Refining an antibody Fv against a bacterial acylphosphatase

The starting design is an antibody Fv that uses both of its chains to contact a bacterial acylphosphatase. The structures and binding effects described here are model predictions, and experiments could show something different.

Target sequence: MAAIIARRFLISGRVQGVFFRWFAKERADSLSLKGWVCNLPDGKVEVWAEGEEDKIRELRSHLQQGPPEAYVTSVQETEEEPRRIYTNFSISHFYR

Starting design: VH: QVQLVQSGPEVKKPGASVKVSCKASGYTFTDYYMSWVRQAPGQGLEWLGWINPSSGRTNYAQKFQGRVTMTTDTSTSTASMELRSLRSDDTAVYYCARDNDYLSGSGGSNYEGGFAPWGQGTLVTVSS VL: DIQMTQSPVSLSASVGDRVTITCRASQSVDDDLNWYQQKPGRAPKLLIYYAYKLHTGGPSRFSGRGSETEFSLTISSLQPEDFATYYCQQDLSPSFTFGQGTKLEIK

Computed backbone of the complex, before any changes:
Amino acid sequence: MAAIIARRFLISGRVQGVFFRWFAKERADSLSLKGWVCNLPDGKVEVWAEGEEDKIRELRSHLQQGPPEAYVTSVQETEEEPRRIYTNFSISHFYR
Amino acid sequence: QVQLVQSGPEVKKPGASVKVSCKASGYTFTDYYMSWVRQAPGQGLEWLGWINPSSGRTNYAQKFQGRVTMTTDTSTSTASMELRSLRSDDTAVYYCARDNDYLSGSGGSNYEGGFAPWGQGTLVTVSS
Amino acid sequence: DIQMTQSPVSLSASVGDRVTITCRASQSVDDDLNWYQQKPGRAPKLLIYYAYKLHTGGPSRFSGRGSETEFSLTISSLQPEDFATYYCQQDLSPSFTFGQGTKLEIK
Repeated sequence: MAAIIARRFLISGRVQGVFFRWFAKERADSLSLKGWVCNLPDGKVEVWAEGEEDKIRELRSHLQQGPPEAYVTSVQETEEEPRRIYTNFSISHFYR
Repeated sequence: QVQLVQSGPEVKKPGASVKVSCKASGYTFTDYYMSWVRQAPGQGLEWLGWINPSSGRTNYAQKFQGRVTMTTDTSTSTASMELRSLRSDDTAVYYCARDNDYLSGSGGSNYEGGFAPWGQGTLVTVSS
Repeated sequence: DIQMTQSPVSLSASVGDRVTITCRASQSVDDDLNWYQQKPGRAPKLLIYYAYKLHTGGPSRFSGRGSETEFSLTISSLQPEDFATYYCQQDLSPSFTFGQGTKLEIK
């Protein structure tokens, strides 16, 4: 059984208002990853992903590219402990 | 003032094509997507697609793939939508509408959303 | 595509009433939900964007609530000029969709 890892990504650039959350969910679903994506108040996008390491690496590559309408300037990655509570990958609401 | 002015009404036969134009004024044309939306008599709103005027990239609703072409002319600040192979159920008022998601990359995270303004609408009648 | 379902399809109310219309999405659209007012023979007019933000120049009696899949538009004190059809619309996905509309008639 492949080990489950978790990663947190913080994505900067022109990344809100360009369908980034939709893009991230589509890619994560196709990779069978769990977690969430949300827009942050400072204009960044945040992703939490849990799953197989090679699938998370593929997701990172997609996030670095972004959807066609986006312009990604950086992707900051942080290692995390899997929470193992997610049953899917969701677009999460940032509580205001 | 921000304004979208559309071309006049059209009457077409089934099988023909129609091109509706939309001239923008009062803002930087290339900073905003343009969407096209139609409304058949007595019916709701139906989105046809959007165009990014700075890149020319488009996204069309699945129903219209292969039948619609959206273009822009940045020198005249004009968006156009062509619908081909017309049918009687294409009879509708066609609107252009500016998408308030700001495209310039310098605007930060607090974009306005939604469509504003809308053009006045262009009636296209396809007689059977 | 994300389906948007409005309720009620139509309603009648009196001047001064509080009116609430709802919009449900077939999957989460976060806060990427807009409301439009359309009067007969006119283009739609943006009222609310991003679920809760009143578009510039809009009357303060209009407010939006909700997130993800369940949204509402409330008119706190109905005025005669509020007779119209109201549409919700999502712009989370690149394939935008509208609700079917809610016709509000003033008694």

Numbering runs sequentially along each chain. Heavy-chain Tyr33, Trp50, Asn52 and Arg57 gather around target Glu69. Target Phe19 meets heavy-chain Tyr33 and Trp50 and light-chain Pro94 and Phe96. The light chain also covers target Trp22, forms salt bridges to target Arg21 in the same helix, and reaches target Ile91 and His93. Each trial modifies the running best and is compared with it.

Q: What does heavy-chain L103Y do in CDR-H3?

A: It is predicted to be neutral and is not kept. Both leucine and tyrosine hydrogen-bond to target Arg14 through the backbone, which may explain why the side chain matters little.

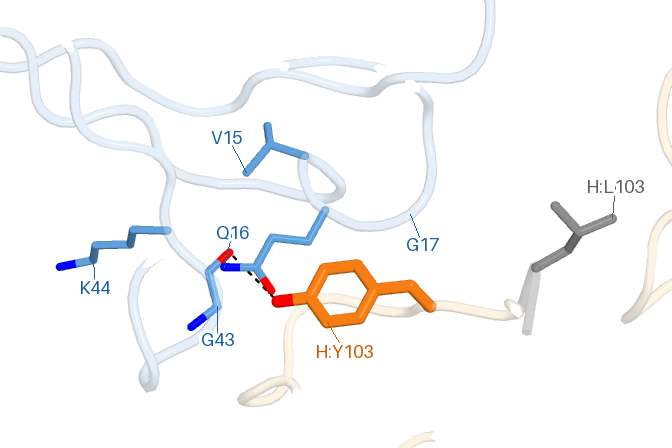
Heavy-chain L103Y near target Val15, Gln16 and Gly17, with the old side chain gray, the new one orange and target residues blue. Each close-up shows one of several predicted models, with close polar atoms joined by dashes; a bond that most other predictions lack is treated as absent in the text.

Q: What about heavy-chain D99N/L103Y, both in CDR-H3?

A: The prediction is again neutral, so the starting design stays. Position 99 has no lasting target contact as aspartate or asparagine. Heavy-chain Tyr103 keeps the backbone bond to target Arg14 and adds packing against target Gln16, without evident benefit.

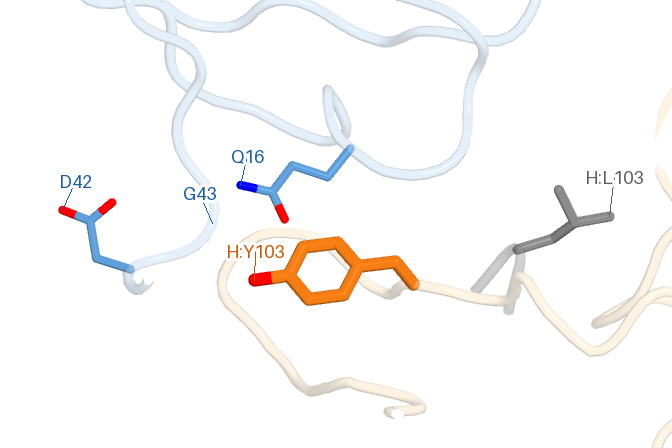
Heavy-chain L103Y with target Gln16, Asp42 and Gly43.

Q: How does light-chain S93G fare in CDR-L3?

A: It is predicted to be strongly deleterious. The serine rests against target Trp22, whereas the glycine variant cannot be placed reliably on the target. Glycine removes the side chain and may also loosen the loop.

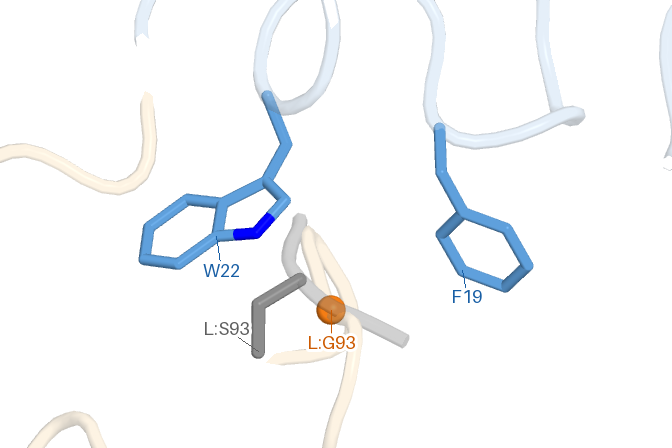
Light-chain S93G laid onto the earlier pose, beside target Phe19 and Trp22.

Q: What follows from heavy-chain D101K/L103Y/G108N in CDR-H3?

A: The set is predicted to be beneficial and becomes the running best. Heavy-chain Asp101 only grazes target Gly17, while its lysine replacement lies near target Arg21, a normally unfavorable pairing of like charges. Position 103 trades its backbone bond for faint contact with target Arg14 and Gly17, and position 108 has no stable contact either way.

Heavy-chain Tyr102 now packs against target Gly17 and Phe19, although heavy-chain Trp50 loses target Glu69 and light-chain Leu92 loses target Arg21. A better-seated loop may account for the gain, but no single substitution can be credited.

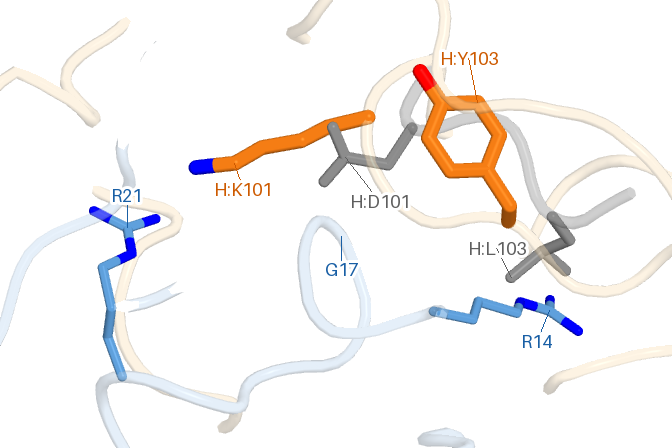
Heavy-chain D101K/L103Y with target Arg14, Gly17 and Arg21.

Q: What is the effect of light-chain L92I in CDR-L3?

A: It is predicted to be deleterious and is dropped. Leucine and isoleucine both lie against target Trp22 and Ile91, so the contacts do not explain the loss. Branching closer to the backbone may fit less comfortably.

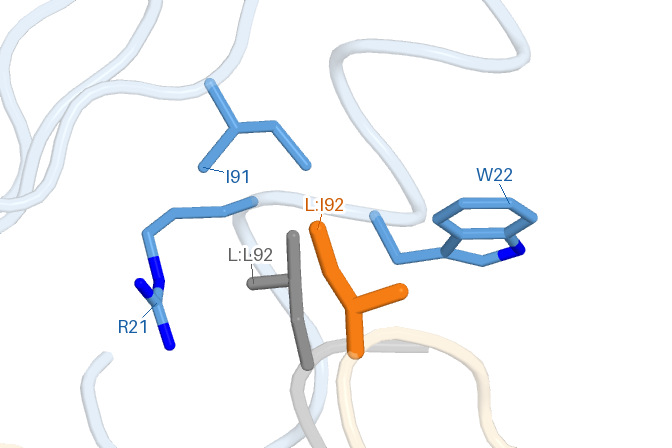
Light-chain L92I with target Arg21, Trp22 and Ile91.

Q: What happens with heavy-chain G105P and light-chain D31G/P94L?

A: A strongly deleterious effect is predicted. In CDR-H3, position 105 loses its marginal contact with target Arg14, and in CDR-L1, position 31 lets go of target His93. Light-chain Pro94 in CDR-L3 spans target Phe19 and Trp22, but leucine retains only Phe19. The pose also shifts, perhaps because moving glycines and prolines alters backbone freedom in all three loops.

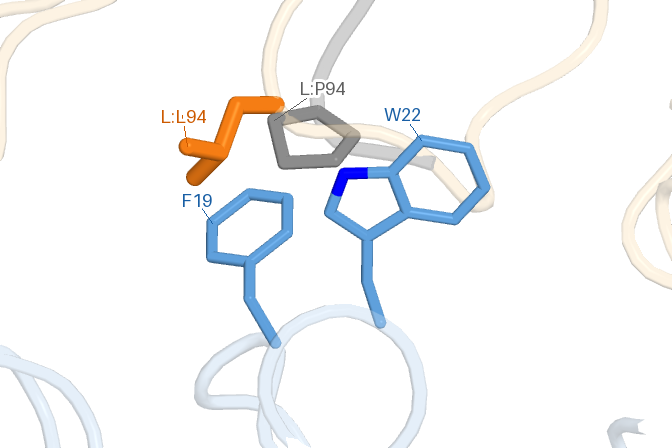
Light-chain P94L with target Phe19 and Trp22.

Q: How does heavy-chain Y33F in CDR-H1 compare?

A: It is predicted to be beneficial and is carried forward. In the running best, the tyrosine only skims target Phe19 and Glu69, whereas phenylalanine packs against both. With its original hydrogen bond to Glu69 already gone, the hydroxyl may simply be keeping the ring from settling in.

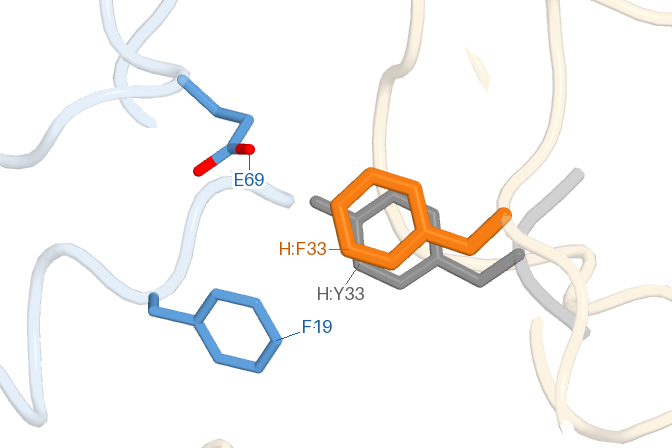
Heavy-chain Y33F with target Phe19 and Glu69.

Q: What does heavy-chain W50M/G105W do?

A: The pair is predicted to be strongly deleterious. Beforehand, heavy-chain Trp50 in CDR-H2 lies against target Phe19, and the heavy-chain Gly105 backbone hydrogen-bonds to target Arg14. The variant has no dependable binding arrangement. Losing a broad aromatic face, crowding CDR-H3, or both could be responsible.

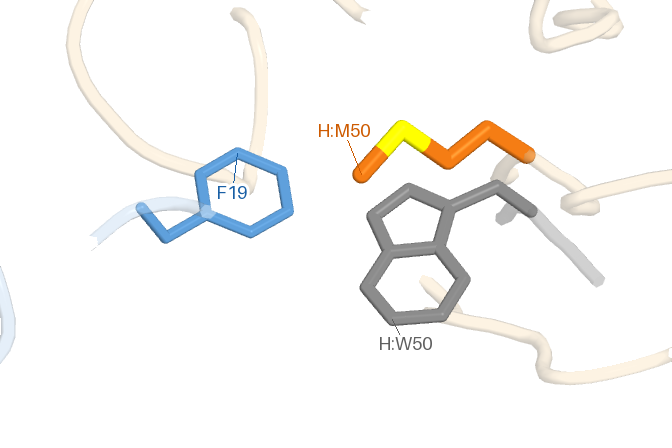
Heavy-chain W50M with target Phe19.

Q: And heavy-chain R57F/Y102S/G107S?

A: This too is predicted to be strongly deleterious, leaving the binder's placement uncertain. In CDR-H2, heavy-chain Arg57 rests on target Pro68 and makes a salt bridge to target Glu69 that phenylalanine cannot supply. In CDR-H3, serines replace a ring covering target Gly17 and Phe19 and a glycine brushing target Arg14. Lost charge pairing and lost packing are both plausible causes.

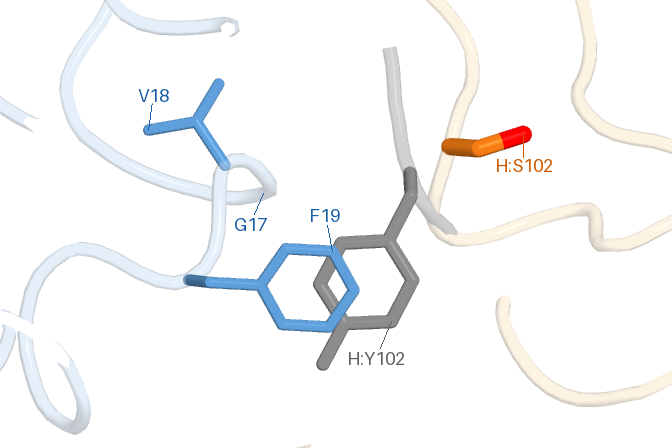
Heavy-chain Y102S laid onto the earlier pose, beside target Gly17, Val18 and Phe19.

Q: What comes of light-chain L92F?

A: It is predicted to be strongly deleterious. The ring keeps leucine's contacts with target Trp22 and Ile91 and adds target Arg21, and the heavy chain gains contacts with target Glu69 and Leu40. However, light-chain Ile2 leaves target Trp22, and heavy-chain Tyr103 loses a backbone hydrogen bond to target Gly17. The extra bulk may disturb the wider fit.

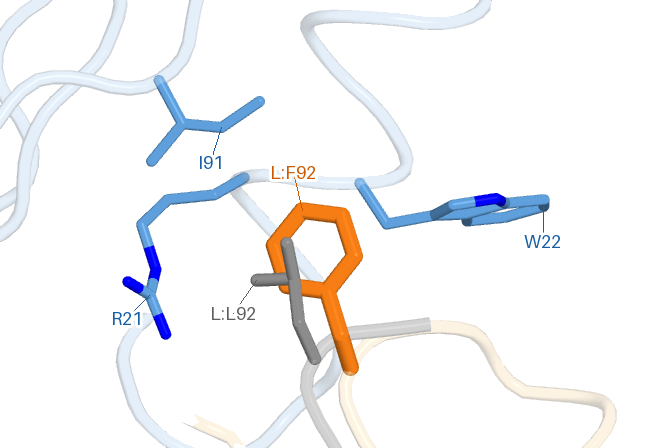
Light-chain L92F with target Arg21, Trp22 and Ile91.

Q: How does light-chain D30E/D32Y fare in CDR-L1?

A: The predicted effect is strongly deleterious, and no clear binding geometry emerges. Both aspartates form salt bridges with target Arg21, and light-chain Asp30 also touches target Ile91. Glutamate moves one charge outward and tyrosine removes the other, which probably disrupts the pairing with the arginine.

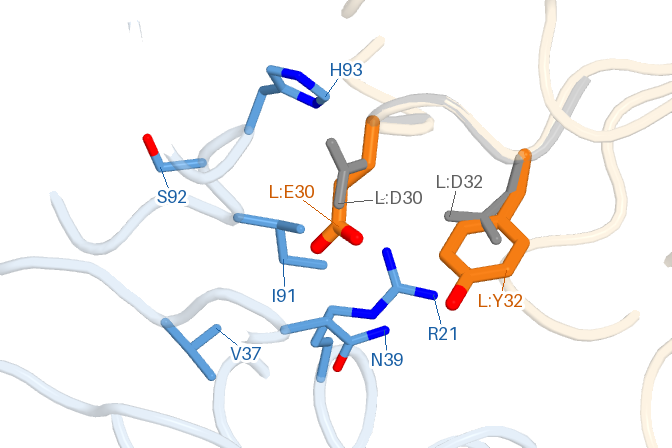
Light-chain D30E/D32Y laid onto the earlier pose, near target Arg21, Ile91 and His93.

Q: What happens with heavy-chain Y102L and light-chain D31S?

A: Together they are predicted to be beneficial, and both enter the running best. Heavy-chain Leu102 keeps hydrophobic contact with target Phe19 but gives up target Gly17, while heavy-chain Phe33 leaves Phe19. Light-chain Ser31 lacks the aspartate's hydrogen bond and packing with target His93, but light-chain Ser28 gains a hydrogen bond to the target Ile91 backbone. CDR-L1 may sit better as a result, though this trial cannot separate the substitutions.

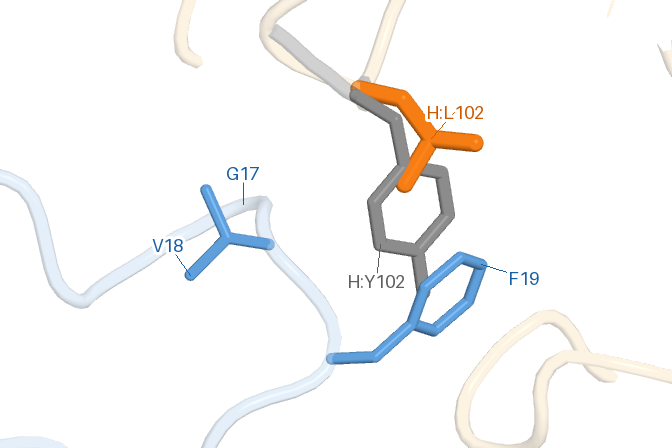
Heavy-chain Y102L with target Gly17, Val18 and Phe19.

Q: What about heavy-chain F33R/W50E with light-chain S93Y?

A: The combination is predicted to be strongly deleterious, with no trustworthy pose. The replaced residues contact target Glu69, Phe19 and Trp22, respectively. Arginine could in principle pair with Glu69, but charged groups probably suit the surroundings of Phe19 poorly, and tyrosine may crowd Trp22.

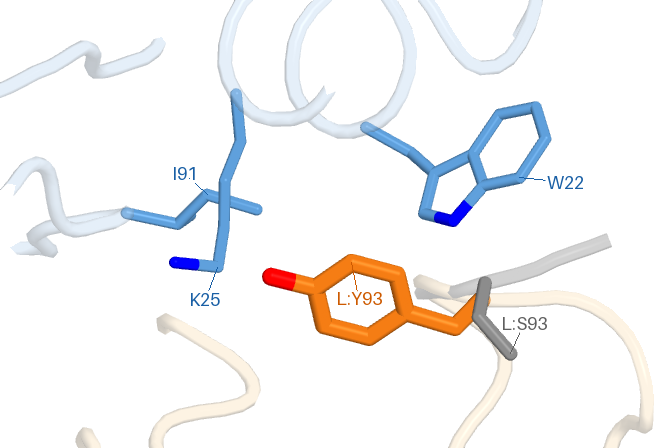
Light-chain S93Y with target Trp22, Lys25 and Ile91.

Q: What results from heavy-chain F33Y and light-chain S31D, which restore two starting residues?

A: The reversal is predicted to be deleterious and is discarded. Packing between position 33 and target Glu69 fades, and light-chain Asp31 only grazes target His93 and Arg96. New contacts form with target Gly17 and His93, but light-chain Asp30 leaves target Ile91. Hydrogen bonds from heavy-chain Asn52 to target Glu69 and light-chain Glu68 to target Ser92 also disappear, and these losses may outweigh the gains.

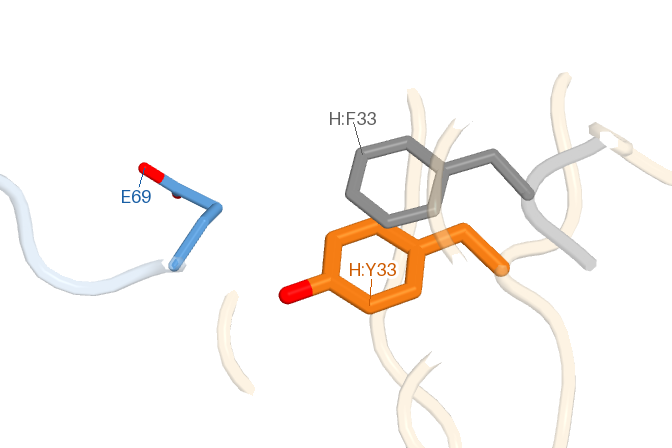
Heavy-chain F33Y with target Glu69.

Q: What does light-chain P94Y/F96L do in CDR-L3?

A: A deleterious effect is predicted. Light-chain Tyr94 keeps proline's contacts with target Phe19 and Trp22 and also reaches target Glu26, but light-chain Leu96 loses the phenylalanine's hold on Phe19. The cost may lie in that missing ring or in losing proline's rigidity.

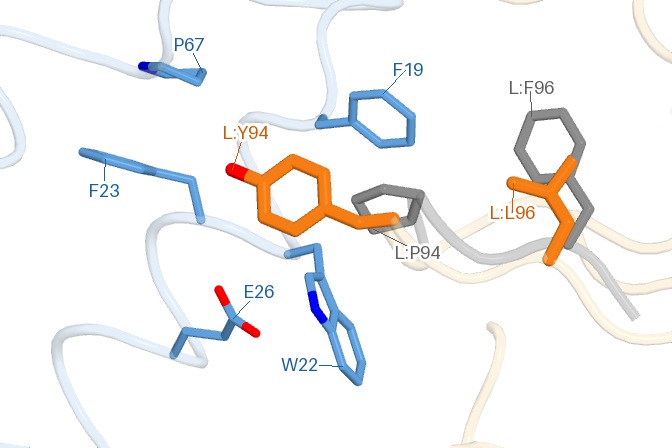
Light-chain P94Y/F96L with target Phe19, Trp22 and Glu26.

Q: How does light-chain D30N/D32E/L92W compare?

A: It is predicted to be strongly deleterious, and the variant's position on the target is unresolved. All three original residues contact target Arg21. Asparagine removes one negative charge, glutamate repositions the other, and tryptophan may overfill leucine's space beside target Trp22 and Ile91.

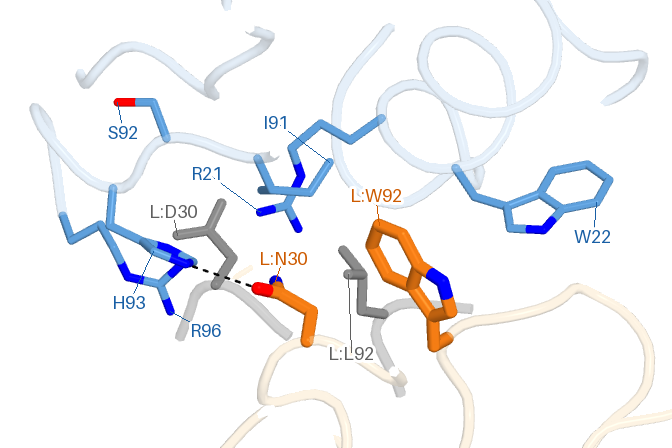
Light-chain D30N/L92W with target Arg21, Trp22, Ile91 and His93.

Q: What is the effect of heavy-chain S109N in CDR-H3?

A: It is predicted to be neutral and is not kept. Serine makes no persistent target contact, while asparagine packs against target Pro41 and shares a backbone hydrogen bond with it. These peripheral contacts appear to add little.

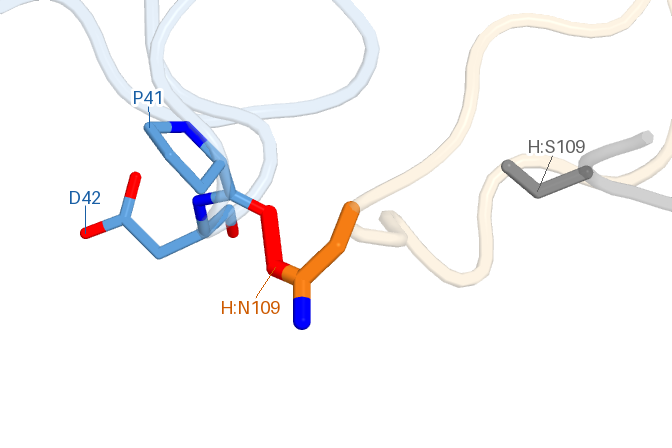
Heavy-chain S109N with target Pro41 and Asp42.

The overall best design carries heavy-chain Y33F/D101K/Y102L/L103Y/G108N and light-chain D31S. Together these are predicted to be strongly beneficial relative to the start, and the interface is modelled with confidence.

Final design: VH: QVQLVQSGPEVKKPGASVKVSCKASGYTFTDYFMSWVRQAPGQGLEWLGWINPSSGRTNYAQKFQGRVTMTTDTSTSTASMELRSLRSDDTAVYYCARDNKLYSGSGNSNYEGGFAPWGQGTLVTVSS VL: DIQMTQSPVSLSASVGDRVTITCRASQSVDSDLNWYQQKPGRAPKLLIYYAYKLHTGGPSRFSGRGSETEFSLTISSLQPEDFATYYCQQDLSPSFTFGQGTKLEIK

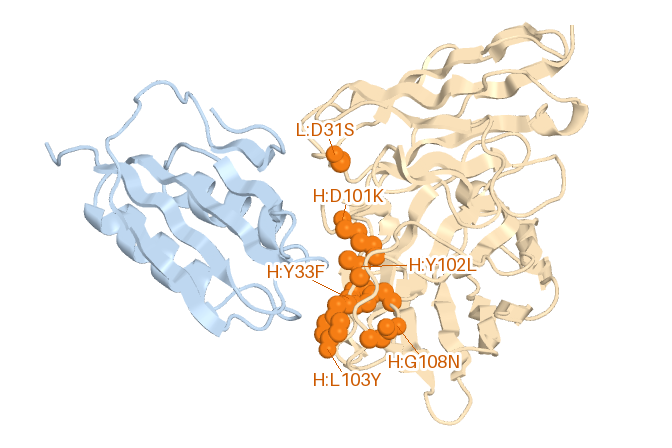
The final complex, with the target pale blue, the binder pale orange and side chains that differ from the start as orange spheres.

The predictions favor a hydrophobic surround for target Phe19, supplied by heavy-chain Trp50 and Leu102 and light-chain Pro94 and Phe96. At target Arg21 and Trp22, they favor the short acidic side chains of light-chain Asp30 and Asp32, with light-chain Leu92, Ser93 and Pro94 providing the shape. At target Glu69, they favor a salt bridge from heavy-chain Arg57, a hydrogen bond from heavy-chain Asn52, and phenylalanine over tyrosine at heavy-chain position 33.

Single substitutions argue against isoleucine or phenylalanine at light-chain position 92 and glycine at 93. Combined substitutions suggest, less specifically, avoiding changes to the salt-bridging residues, heavy-chain Trp50, or light-chain Pro94 and Phe96. Overall, the predictions favor preserving this central fit over simply adding bulk or contacts at its edge.